The starting design is a helical minibinder of 79 residues, modelled against a putative Se/S carrier protein-like domain-containing protein from Oceanospirillales.

Target sequence: MKRAFILLNNMRSAIKAEAWCREQSIACEVIPVPRQLSSECGMCLEIDSERADHVQKQLLAAGFSLTLAYL

Starting binder: SRFEEAMERLFQMFAPYMSEEEKRAIRALFRSWLREYEEGEGLTYEQLRRFFEMMGRDFDVDLSEKREEFERLIEEAMQ

Predicted starting complex, target first:
Amino acid sequence: MKRAFILLNNMRSAIKAEAWCREQSIACEVIPVPRQLSSECGMCLEIDSERADHVQKQLLAAGFSLTLAYL
Amino acid sequence: SRFEEAMERLFQMFAPYMSEEEKRAIRALFRSWLREYEEGEGLTYEQLRRFFEMMGRDFDVDLSEKREEFERLIEEAMQ
Repeated sequence: MKRAFILLNNMRSAIKAEAWCREQSIACEVIPVPRQLSSECGMCLEIDSERADHVQKQLLAAGFSLTLAYL
Repeated sequence: SRFEEAMERLFQMFAPYMSEEEKRAIRALFRSWLREYEEGEGLTYEQLRRFFEMMGRDFDVDLSEKREEFERLIEEAMQ
């Protein structure tokens, strides 16, 4: 089963997105961006891979700018 | 450990510029890194430095005023 990650433009956006997920009872976790996805050390959200497309649509509709990635 | 102590001091350098929610998220991230460090998958010096430079950028912290302390703490974390 692959892992799903939400990549945002900066740490404040990532933290706001995590808080938004929590308010919607969407499971997510703040983690370091996996090295396979970026040479930059940063922050991203790991989400349930089976719900990732749905979560992405919800976050986009809420006004977040993001990229969905899988490993 | 030296890593834990240095990371806490680095955190405190940025804490005045963060909300309670932001501090909570950053501490969660640090716990993840500490766990990886104890398991032998430690961060490199450059990874740690780039992360804290990004924190300065993202939280609008002027590191130029604290450059010497910042550099010292990064070095201590990696010893």

The binder's second helix lays Ala25 against target Ile15, and Leu29 against a hydrophobic strand surface formed by Ile31, Pro32 and Met43. Its third helix gathers Phe51, Met54, Met55, Asp58 and Phe59 around target Met11. Binder Glu22 and Asp60 form salt bridges with target Arg12.

All structures are predicted, and every verdict on binding is computed from them rather than measured. Each variant mutates the best binder so far, called the parent, and is compared with it.

With glutamate 21 to isoleucine, alanine 25 to histidine, leucine 29 to glutamine and phenylalanine 51 to methionine in place, the binder is predicted to bind far worse. The variant cannot be placed reliably on the target. Losing the salt bridge to target Arg22 or putting polar groups against Ile15 and Ile31 might contribute, but the causes cannot be separated.

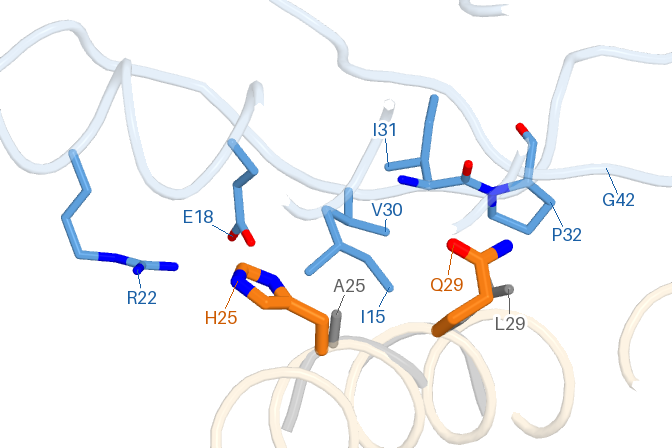
Leucine 29 to glutamine and alanine 25 to histidine, overlaid on the parent's pose near target Ile15, Ile31 and Pro32, with old side chains gray, new ones orange and target residues blue. Here and below, any dashes link polar atoms that lie close in one sampled model; some don't hold up in repeat predictions, and the text doesn't count them.

The predicted effect of glutamate 21 to isoleucine, alanine 25 to tyrosine, arginine 50 to asparagine and phenylalanine 59 to tryptophan is much weaker binding. Again no trustworthy complex emerges. Larger rings may crowd target Ile15 and Met11, though no mutation is tested alone.

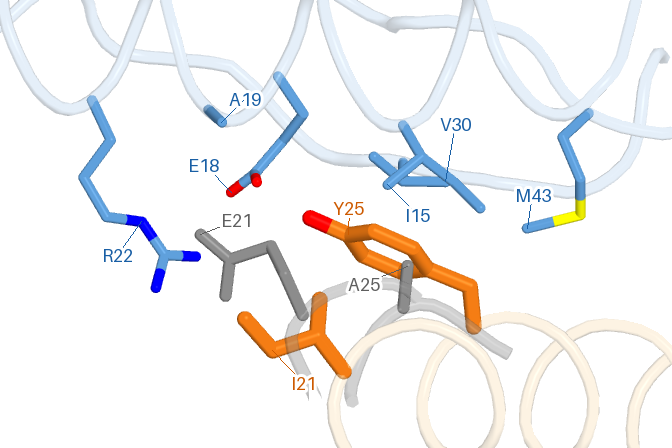
Alanine 25 to tyrosine and glutamate 21 to isoleucine, with target Ile15, Glu18 and Arg22.

Glutamine 47 to glutamate is classed as affinity-enhancing in the prediction. On the third helix, glutamine only grazes target Arg35 and Cys41, whereas glutamate lies against Arg35 and forms a salt bridge. Firmer contact with this edge of the site probably helps. Binder Arg57 also gains a hydrogen bond to the target's Glu40 backbone, and Phe59 reaches target Ile15, while some packing against Cys41 and Met11 is lost. This variant becomes the parent.

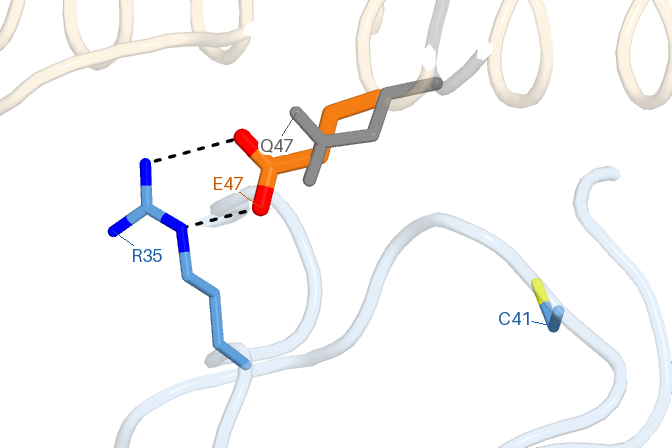
Glutamine 47 to glutamate, with target Arg35 and Cys41.

If you change arginine 57 to proline, predicted binding goes down. The hydrogen bond to target Glu40 disappears, and binder Phe59 loses contact with target Met11. Proline lacks the backbone hydrogen a helix needs, so it may also distort the end of the third helix.

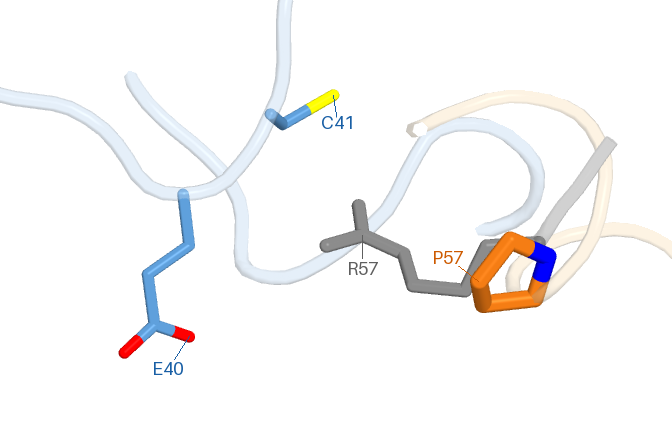
Arginine 57 to proline, with target Glu40 and Cys41.

The modelled affinity of the leucine 29 to lysine variant comes out far behind the parent's. Lysine touches the same target residues, Val30, Ile31, Pro32 and Met43, and even adds a hydrogen bond to the Val30 backbone. The likely problem is the cost of burying a charge on a hydrophobic surface. Polar links from the binder to target Glu29 and Ser39 also vanish.

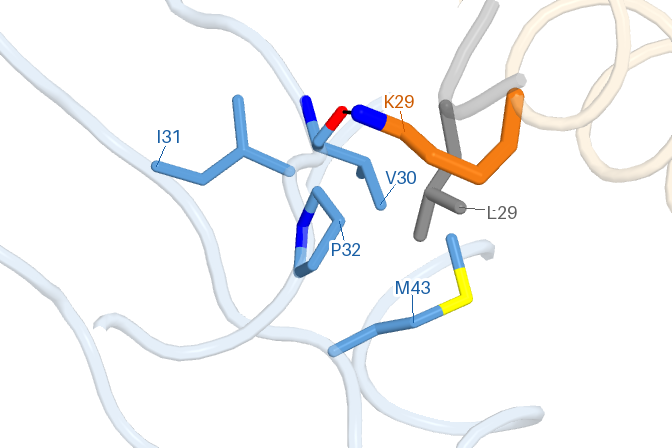
Leucine 29 to lysine, with target Val30, Ile31, Pro32 and Met43.

For predicted binding, glutamate 21 to arginine is neutral. Glutamate, on the second helix, pairs with target Arg22 but sits close to the like-charged Glu18. Arginine gives up both attraction and repulsion and rests against target Ile15 and Ala19, apparently an even trade. The parent stays.

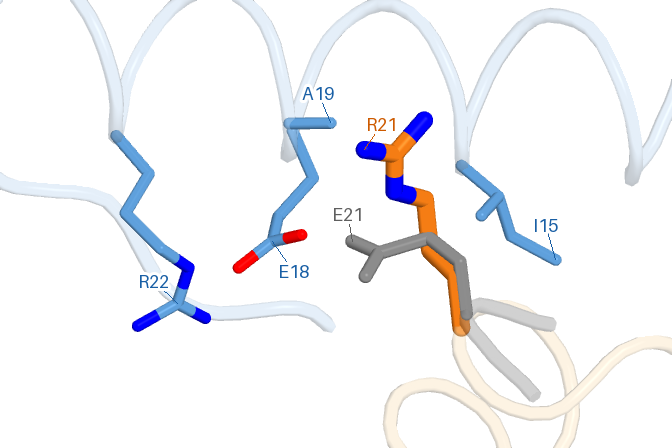
Glutamate 21 to arginine, with target Ile15, Glu18, Ala19 and Arg22.

With phenylalanine 59 to isoleucine, the binder is expected to bind far worse. The ring spans target Met11, Arg12 and Ile15, while isoleucine reaches only Met11. Binder Phe51 also loses Met11, and hydrogen bonds to target Arg12 and Ser39 break. This suggests that the broad ring helps seat the whole third helix.

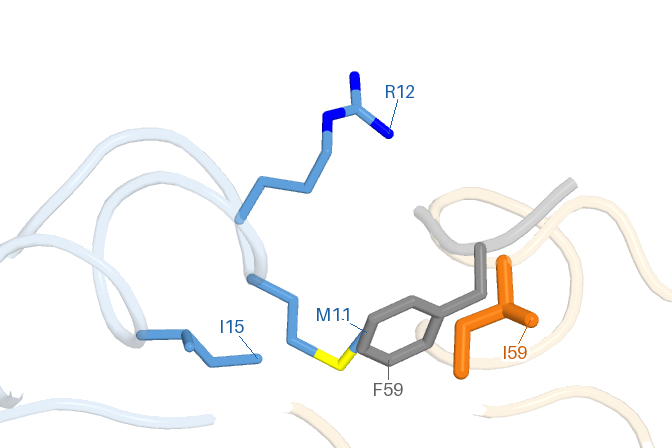
Phenylalanine 59 to isoleucine, with target Met11, Arg12 and Ile15.

The computed effect of glutamate 22 to methionine, glutamate 47 to glutamine, arginine 50 to methionine and aspartate 58 to serine is much weaker binding. No dependable pose is found. The replaced side chains form salt bridges to target Arg12 and Arg35 and hydrogen bonds to the Ser39 and Met11 backbones. Stripping them together plausibly leaves too little to orient the binder.

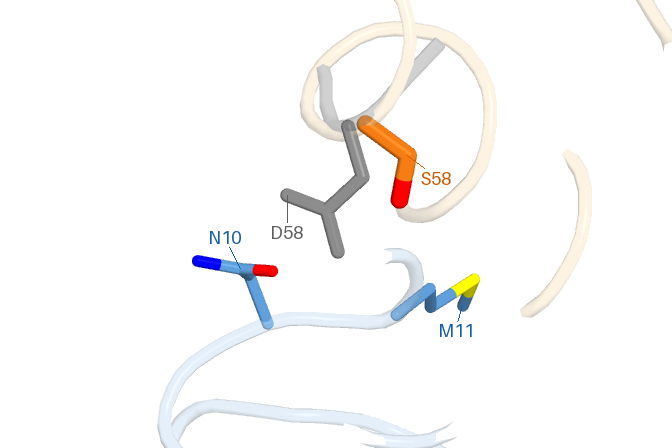
Aspartate 58 to serine, overlaid on the parent's pose beside target Asn10 and Met11.

Methionine 54 to arginine is classed as affinity-neutral in the model. Methionine rests against target Cys41, while arginine lies along Met11 and Glu40 and hydrogen-bonds to the Asn9 and Glu40 backbones. Binder Arg50 and Arg57 lose their own hydrogen bonds to the target, so the gains seem to cancel.

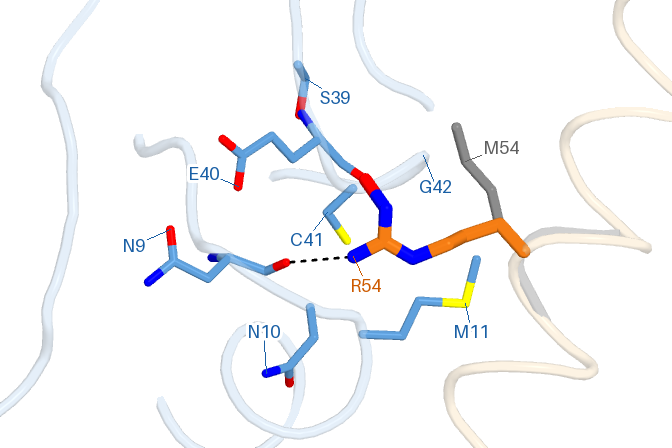
Methionine 54 to arginine, with target Asn9, Met11, Glu40 and Cys41.

If you instead change methionine 54 to isoleucine, predicted binding stays put. Isoleucine keeps target Cys41 and adds Met11 with no evident benefit, which suggests a tolerant position. The parent keeps methionine.

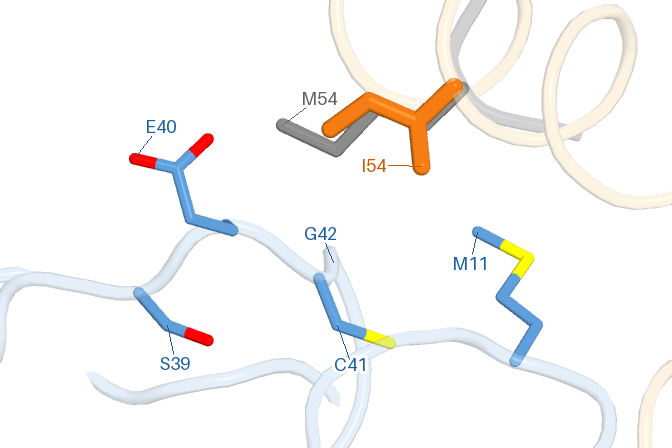
Methionine 54 to isoleucine, with target Met11 and Cys41.

The predicted affinity of the leucine 29 to valine variant comes out ahead. Valine loses target Val30 but keeps Ile31, Pro32 and Met43. Unlike lysine it is nonpolar, and its smaller size may let the second helix settle closer. Consistent with that, binder Ser32 now meets target Pro32, and binder Glu36 pairs with target Arg35, although a backbone hydrogen bond to Arg35 is lost. Valine is carried forward.

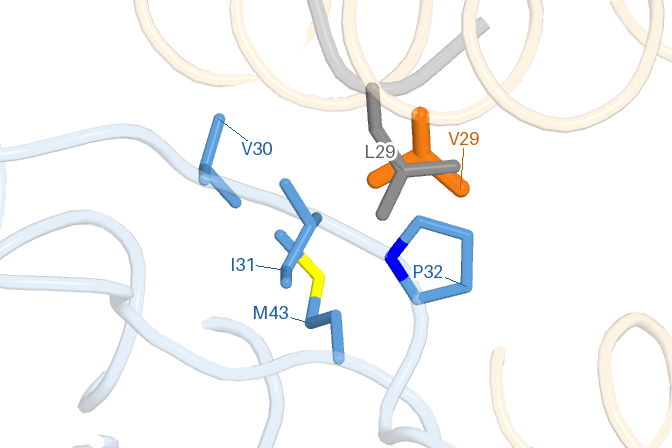
Leucine 29 to valine, with target Val30, Ile31, Pro32 and Met43.

For modelled binding, the combination of glutamate 36 to isoleucine, glutamate 41 to aspartate, glycine 42 to arginine and methionine 54 to phenylalanine is neutral. Binder position 36 loses its salt bridge to target Arg35, while the backbone of loop position 42 gains a hydrogen bond to it. Phe54 extends its contact to target Gly42. These changes may offset one another, and none is kept.

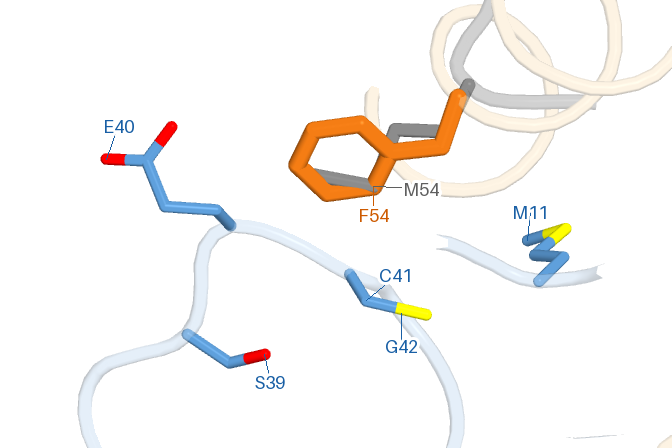
Methionine 54 to phenylalanine, with target Glu40, Cys41 and Gly42.

With tyrosine 17 to histidine, the binder is predicted to bind about the same. This first-helix residue hydrogen-bonds to target Arg12 through its backbone, which histidine does equally well.

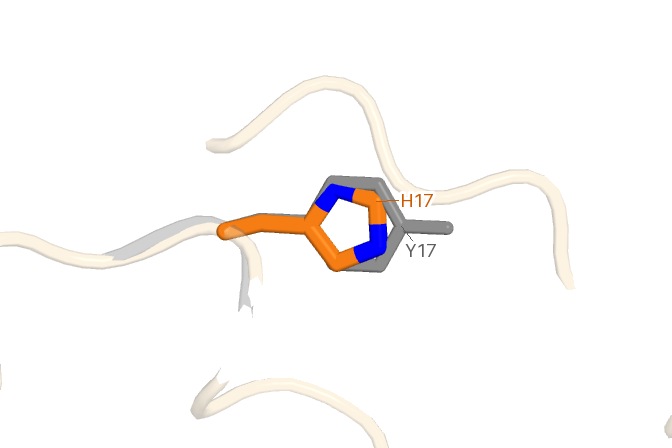
Tyrosine 17 to histidine, with no target residue near enough to be drawn.

The expected effect of glutamate 21 to aspartate, glutamate 47 to arginine, arginine 57 to asparagine and phenylalanine 59 to aspartate is much weaker binding. The binder's placement becomes uncertain. A positive charge facing target Arg35 and the loss of the ring over Met11 and Ile15 are both plausible causes.

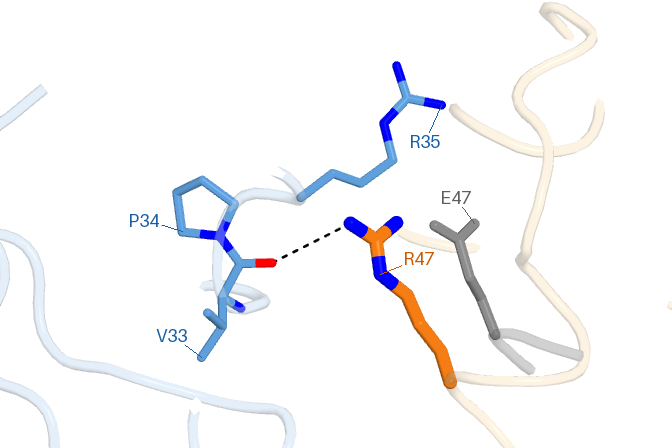
Glutamate 47 to arginine, with target Val33, Pro34 and Arg35.

Together, glutamate 21 to glutamine, serine 32 to histidine, tryptophan 33 to methionine and methionine 54 to leucine are classed as affinity-enhancing in the prediction. Gln21 sheds both the repulsion from target Glu18 and the salt bridge to Arg22. His32 hydrogen-bonds to target Glu29 and lies against Ile31 and Pro32. Met33 only brushes Pro32, and Leu54 retains Cys41. The backbones of binder Glu41 and Gly42 now hydrogen-bond to target Arg35. Histidine's added reach is an appealing explanation, but the credit belongs to the set, which becomes the parent.

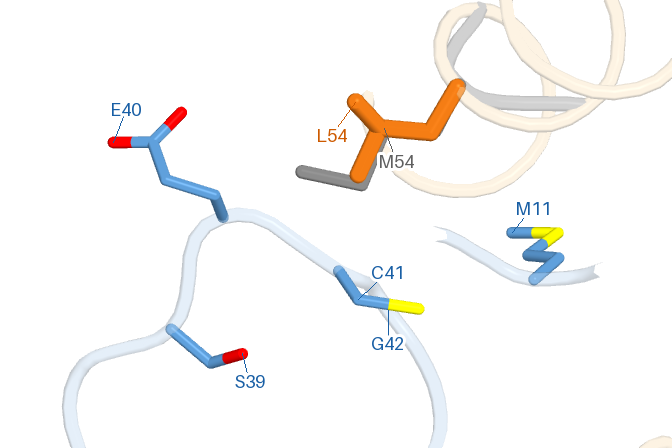
Methionine 54 to leucine, with target Met11, Glu40 and Cys41.

If you change glutamate 47 to tryptophan, predicted binding holds level. The salt bridge to target Arg35 goes, and the ring rests against Pro32 instead. It seems that packing can substitute for the charge pair, at least when other binder residues already hold Arg35. Glutamate stays.

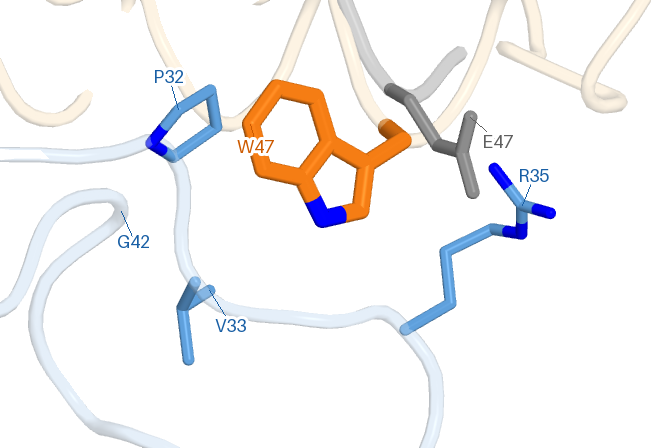
Glutamate 47 to tryptophan, with target Pro32 and Arg35.

The computed affinity of the leucine 54 to valine variant comes out even with the parent's. Contact shifts from target Cys41 to Met11, and hydrogen bonds elsewhere to target Arg35, Ser39 and Asn9 drop away. The contacts do not explain why this costs so little.

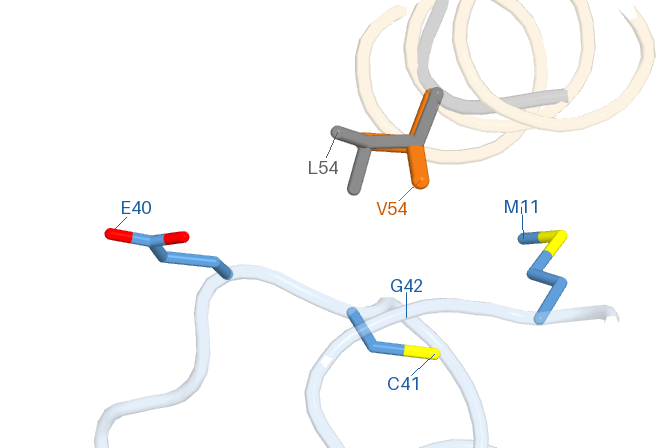
Leucine 54 to valine, with target Met11 and Cys41.

For predicted binding, glutamate 41 to tyrosine is neutral. This binder loop residue holds target Arg35 through its backbone, and that bond survives the swap, so the side chain probably matters little. The parent is unchanged.

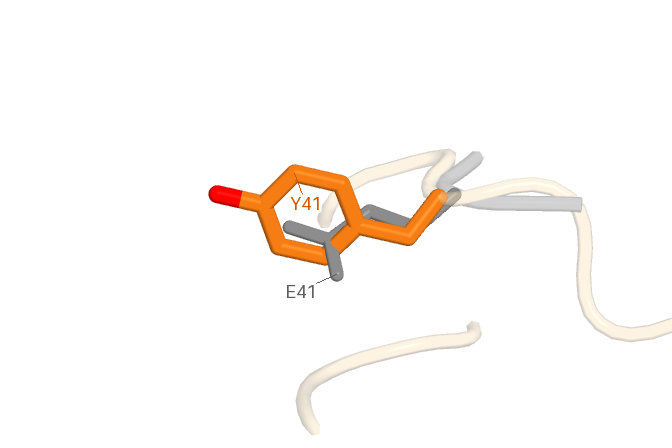
Glutamate 41 to tyrosine, with no target residue within drawing range.

With tyrosine 17 to phenylalanine, arginine 50 to lysine, leucine 54 to arginine and methionine 55 to asparagine, the binder is predicted to bind far worse. Phe17 and Lys50 preserve the existing hydrogen bonds, and Arg54 adds a salt bridge to target Glu40. Asn55, however, scarcely reaches target Met11, and contacts elsewhere with target Val30, Arg35 and Gly42 are lost. Since arginine at 54 is tolerated in an earlier parent, losing Met55 is a reasonable suspect, though it is not isolated.

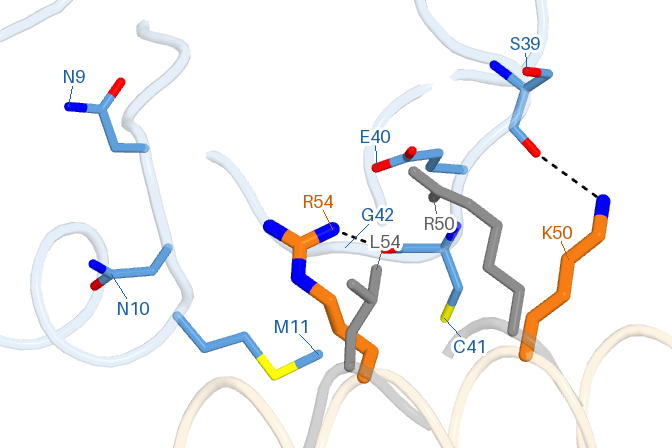
Leucine 54 to arginine and arginine 50 to lysine, with target Met11, Ser39, Glu40 and Cys41.

The best design overall therefore carries glutamate 21 to glutamine, leucine 29 to valine, serine 32 to histidine, tryptophan 33 to methionine, glutamine 47 to glutamate and methionine 54 to leucine. It is predicted to bind far better than the start, with a confidently modelled interface.

Final binder: SRFEEAMERLFQMFAPYMSEQEKRAIRAVFRHMLREYEEGEGLTYEELRRFFELMGRDFDVDLSEKREEFERLIEEAMQ

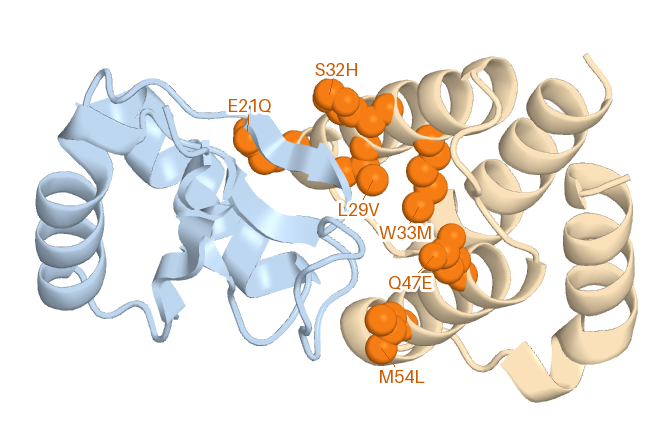
The final complex, with the target pale blue, the binder pale orange and side chains that differ from the start as orange spheres.

Against this target, the predictions favor covering two hydrophobic patches. The helical patch at Met11 and Ile15 is best served by phenylalanine at binder position 59, supported in the best design by Ala25, Phe51 and Met55. The strand patch at Ile31, Pro32 and Met43 prefers a compact nonpolar residue at binder position 29, with valine ahead of leucine. Binder His32 sits beside it, though its individual contribution is untested.

Around these patches, the favored design meets target Arg12 with Glu22 and Asp60, and target Arg35 with Glu36 and Glu47, where tryptophan at 47 does about as well. Binder Arg50, Arg57 and Asp58 hydrogen-bond to the target's backbone. Binder positions 17, 21, 41 and 54 tolerate the single substitutions tried. The predictions argue against a buried charge at 29, proline at 57, a smaller aliphatic residue at 59, and removing several polar anchors at once.